An arginine on a helix of coactosin-like protein, the target here, is the most distinctive residue of the binding site, offering both a positive charge and a long stalk to lean against. The binder is a 77-residue helical miniprotein. All structures are models, and each gain, loss or tie in binding is computed rather than measured.

Target sequence: MIFSNDSLDRDSSACTMATKIDKEACREVYNLVRDDTTDTNWASFIYENNTIVPGAYGTDYEEFKSQCKDDIRLFGFVRITTGDAMSKRAKFTLITWMGEHVSGLQRAKISTDKTLVKDVVQNFAKEFVISDPRELEEDYIRNELKKAGGANYDAQIE

Starting binder: SALEAAERYLIALLRAFFDDFRARIRRRIRSARERGGGREAARQVVRQVTRESAESYRILVRAWPEVQEQMRAARAQ

That arginine is the target's R107. Binder helix 1 runs past it and the neighbouring A108 and K109, while helix 2 covers the target's G104 and L105. Each mutant makes one substitution in the best design so far and is compared with it.

## Mutant 1: S56D

S56D, in helix 2, is predicted to weaken binding. Serine nestles against the target's G104 and L105, hydrogen-bonding to their backbone. Aspartate keeps those bonds and adds one to the target's S103, but no longer packs against G104. The extra bond probably cannot pay for a larger, charged group in close quarters.

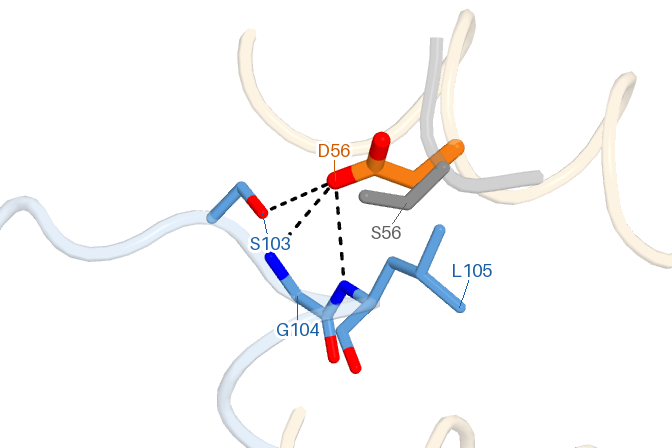
S56D beside the target's S103, G104 and L105, with the old side chain gray, the new one orange and target residues blue. These views use one predicted model apiece and draw its polar contacts as dashes; the discussion ignores those that don't recur across predictions.

## Mutant 2: E66I

With E66I, in helix 2, predicted affinity is essentially unchanged. Glutamate hydrogen-bonds to the target's S13, whereas isoleucine makes no lasting contact, so that bond seems to contribute little. E66 stays.

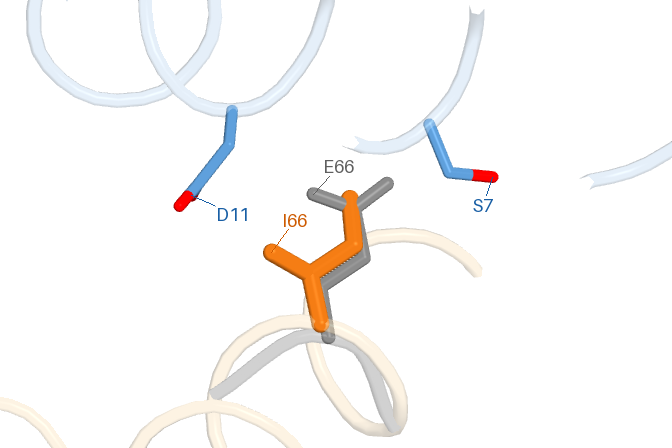
E66I near the target's S7 and D11, with the old binder laid onto the new pose.

## Mutant 3: E52I

The helix 2 mutant E52I is expected to be a much weaker binder. Glutamate only grazes the target's H101, yet with isoleucine no reliable binding pose emerges. So faint a contact does not explain the loss.

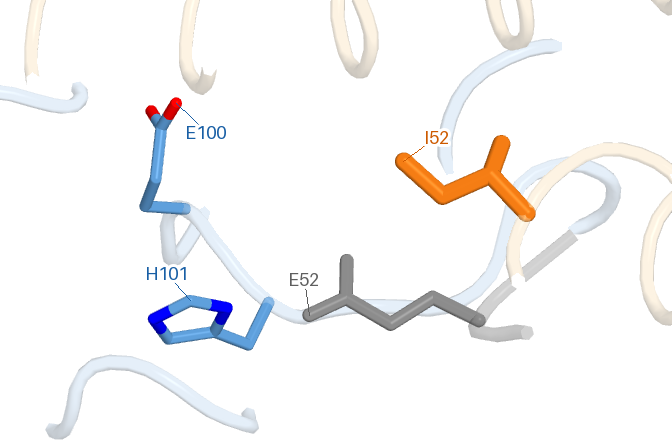
E52I near the target's E100 and H101, overlaid on the earlier pose.

## Mutant 4: P65E

P65E is predicted to strengthen binding and becomes the best design so far. Neither residue has a stable contact with the target. Proline cannot donate a backbone hydrogen bond, so replacing it may steady this part of helix 2.

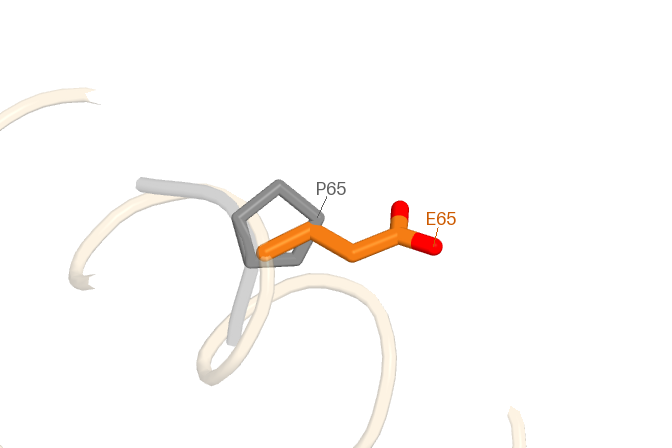
P65E, with no target residue close enough to draw.

## Mutant 5: D20E

With D20E, in helix 1, the modelled interface deteriorates sharply. Aspartate rests against the target's R107 and forms a salt bridge with it, while the glutamate mutant cannot be placed with confidence. The charge is the same, which suggests that this pairing depends on side-chain length.

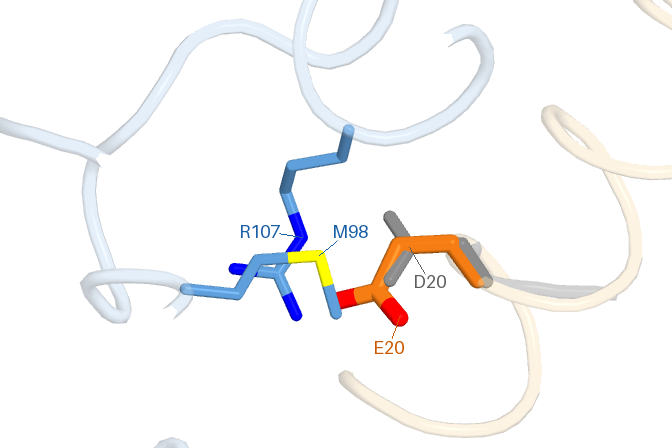
D20E near the target's M98 and R107, overlaid on the earlier pose.

## Mutant 6: A2E

A2E, at the start of helix 1, is a far poorer predicted binder. Alanine just brushes the target's S7 and L8, and glutamate leaves the pose uncertain. Added bulk may be unwelcome here, perhaps especially an acid near the target's D9.

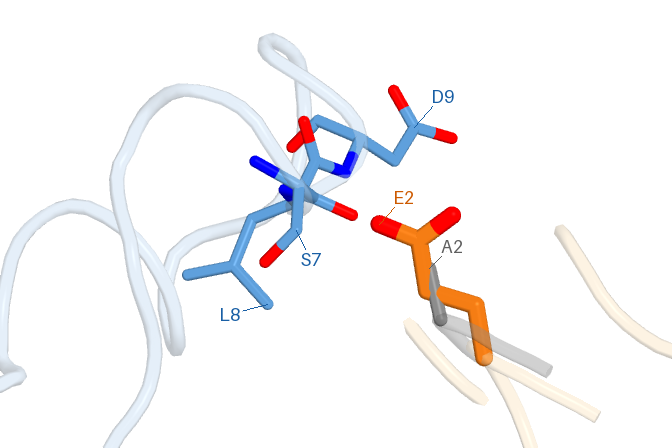
A2E near the target's S7, L8 and D9, overlaid on the earlier pose.

## Mutant 7: S56L

Predicted affinity is much lower with S56L, and the model finds no dependable pose. Leucine lacks the hydroxyl that suits serine to the backbone of the target's G104 and L105, and needs more room. Together with S56D, this points to a spot for a small polar side chain.

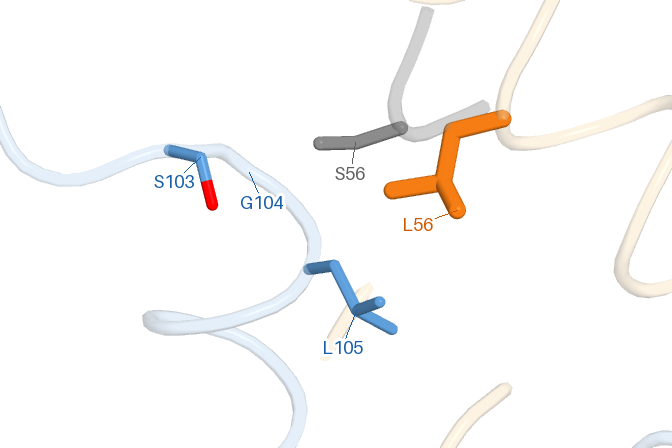
S56L beside the target's S103, G104 and L105.

## Mutant 8: A6V

A6V, in helix 1, leaves predicted binding about the same and is not kept. Alanine lightly touches the target's F3, S12 and A14, and valine only A14. A little more nonpolar bulk seems tolerated but finds nothing to grip.

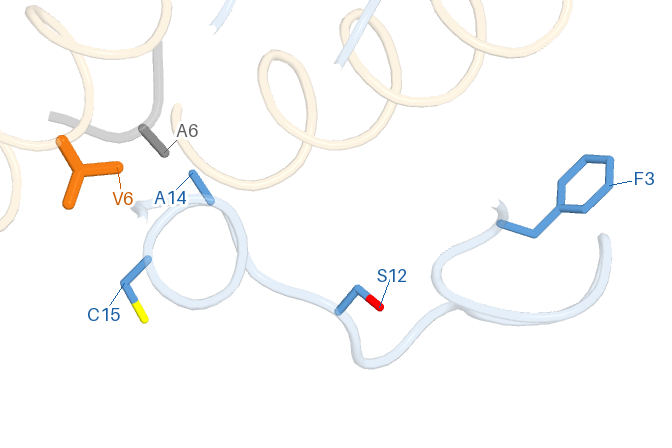
A6V near the target's F3, S12, A14 and C15.

## Mutant 9: E52D

E52D is predicted to weaken binding greatly. Glutamate has no persistent target contact in the best design so far, yet shortening it leaves no convincing pose. The contacts again offer no explanation. Both aspartate and isoleucine favor helices less than glutamate does, so the shape of helix 2 may be involved.

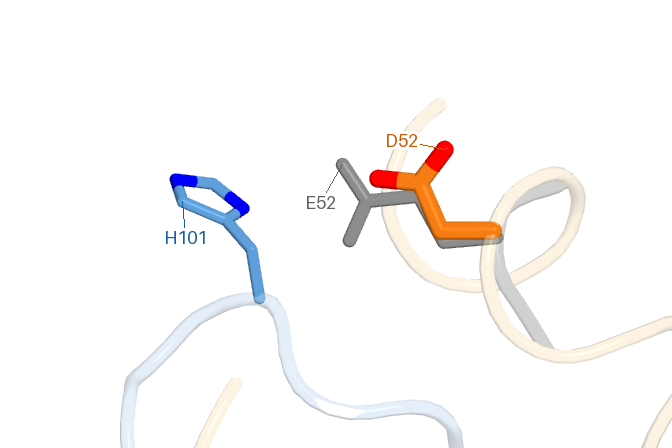
E52D near the target's H101, overlaid on the earlier pose.

## Mutant 10: E55R

With E55R, in helix 2, the modelled interface improves, and this mutant becomes the best design so far. Neither side chain holds a contact with the target. The gains appear on helix 1, where binder Y9 now hydrogen-bonds to the backbone of the target's M17 and binder L13 packs against the target's T112. The effect looks indirect, perhaps a subtle reseating of the binder.

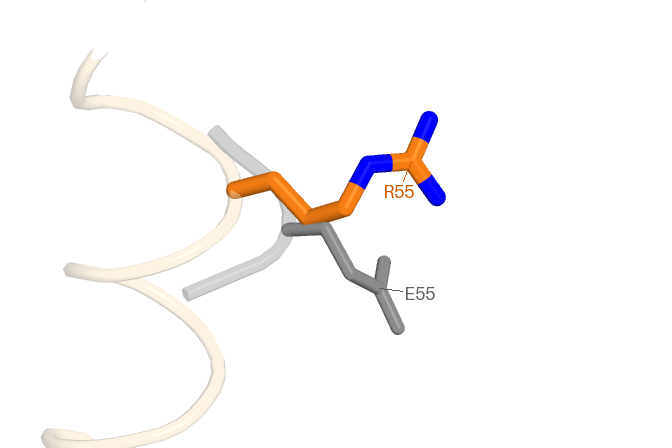
E55R, with no target residue close enough to draw.

## Mutant 11: R24M

R24M, in helix 1, is expected to be a far weaker binder. Arginine lies against the target's R107 despite their like charges. Methionine would remove that repulsion, but gives no trustworthy pose. Arginines can stack their flat ends together, which may be what matters here.

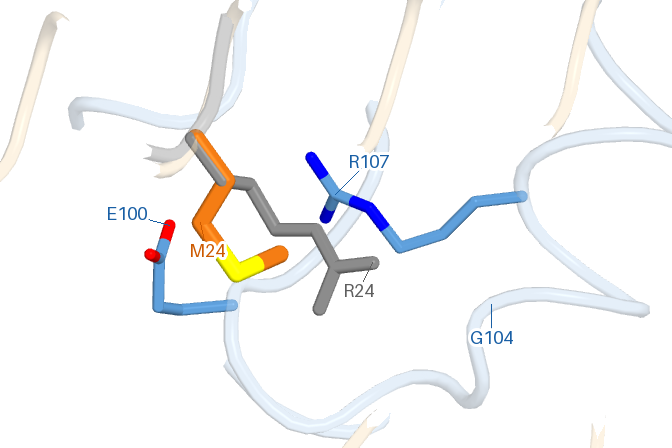
R24M near the target's E100, G104 and R107, overlaid on the earlier pose.

## Mutant 12: A2M

Predicted affinity is lower with A2M. Alanine now makes no lasting contact, and methionine merely skims the target's M1, while binder L13 loses its packing against the target's T112. As with A2E, a longer side chain seems to unsettle helix 1, so alanine stays.

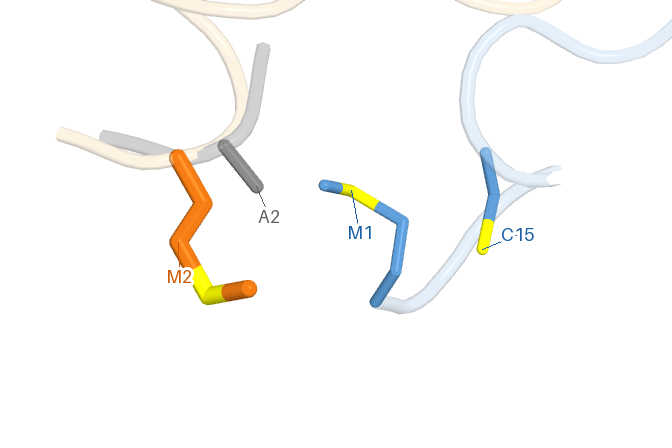
A2M near the target's M1 and C15.

## Mutant 13: L13E

L13E, in helix 1, is a much poorer predicted binder. Leucine sits against the target's A108, K109 and T112, and with glutamate the model cannot settle on a pose. Burying a charge in this greasy contact probably costs more than the nearby lysine can repay.

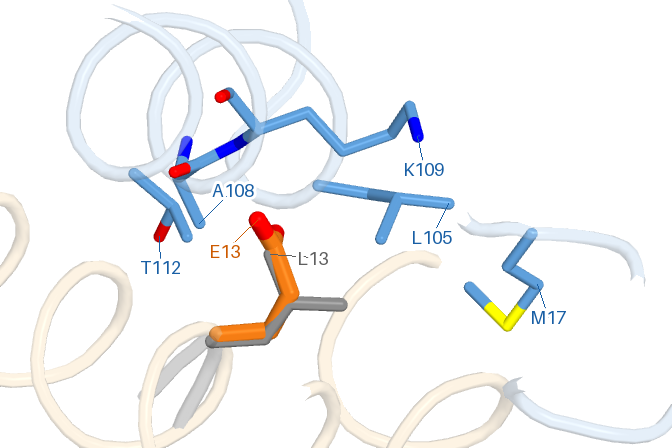
L13E among the target's M17, L105, A108, K109 and T112, overlaid on the earlier pose.

## Mutant 14: Y9R

Y9R, in helix 1, is expected to be a stronger binder and becomes the best design so far. Tyrosine lies against the target's M17 and A18, hydrogen-bonding to K109 and the M17 backbone. Arginine keeps the A18 contact and bonds to the T16 backbone instead.

The pose also shifts. On helix 1, L10 loses the target's A14 and L13 loses the target's T112. On helix 2, I59 gains packing against the target's S12, and R55 and R62 form salt bridges with the target's D11 and D9, respectively. This new hold on an acidic stretch may account for much of the gain.

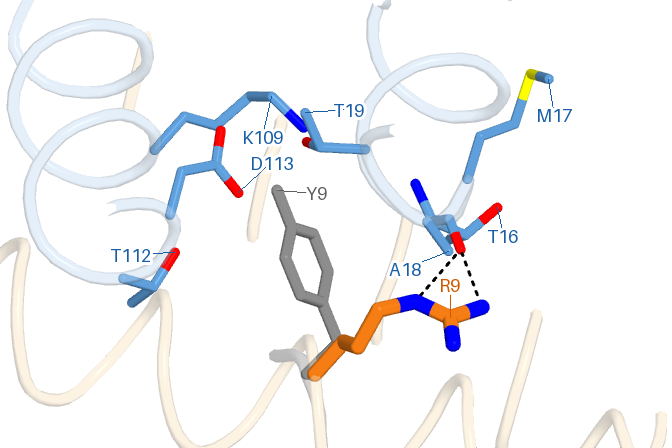
Y9R among the target's T16, M17, A18, T19, K109, T112 and D113.

## Mutant 15: A6D

With A6D, the modelled interface deteriorates badly. In the shifted pose, alanine grazes the target's T16, and aspartate leaves no credible pose. Valine was tolerated in the earlier design, so charge or poorer helix formation seems a likelier cause than size.

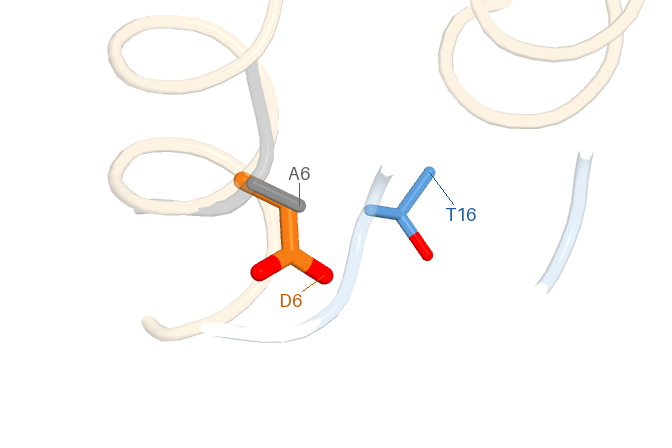
A6D near the target's T16, overlaid on the earlier pose.

## Mutant 16: R24L

R24L is predicted to weaken binding severely. Arginine still lies against the target's R107, and leucine, like methionine, yields no reliable pose. A nonpolar side chain apparently cannot stand in for it.

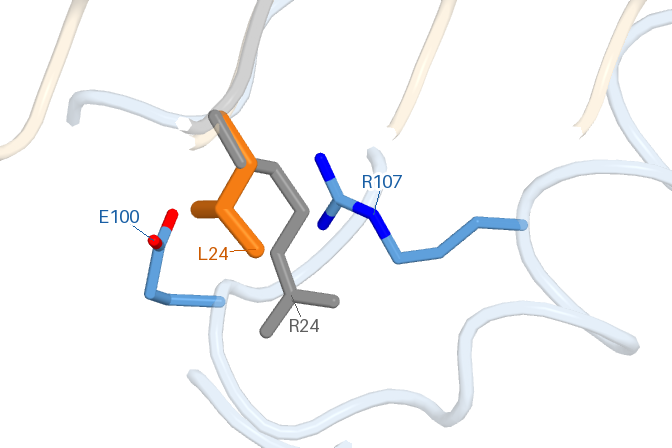
R24L near the target's E100 and R107, overlaid on the earlier pose.

## The final design

The best design overall carries P65E, E55R and Y9R. It is a far better predicted binder than the starting design, and its interface is modelled with confidence.

Final binder: SALEAAERRLIALLRAFFDDFRARIRRRIRSARERGGGREAARQVVRQVTRESARSYRILVRAWEEVQEQMRAARAQ

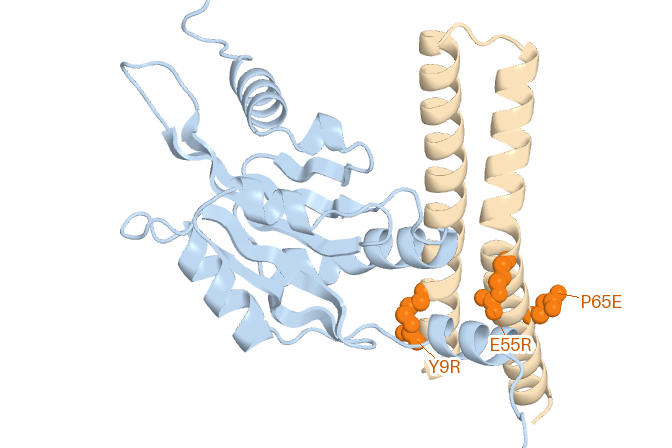
The final complex, with the target pale blue, the binder pale orange and the side chains that differ from the start as orange spheres.

## What this target wants

Around the target's R107, the predictions favor a short acid at binder position 20 and arginine at 24. They favor a nonpolar side chain at 13, against the target's A108 and K109, and a small hydrogen-bonding one at 56, against the backbone of the target's G104 and L105. Binder A16, F17, I59 and L60 add packing on this target helix, and R27 and R28 pair with the target's E100, though none of these was varied.

At the other end of the site, the models favor arginine at binder position 9, reaching the target's T16 backbone, and at 55, which joins R62 in engaging the target's acidic D11 and D9. Glutamate is preferred at 52, and over proline at 65, despite little or no contact.

The predictions argue against long side chains at binder position 2, acids at 6 or 13, a longer acid at 20, nonpolar replacements at 24, isoleucine or aspartate at 52, and added bulk at 56.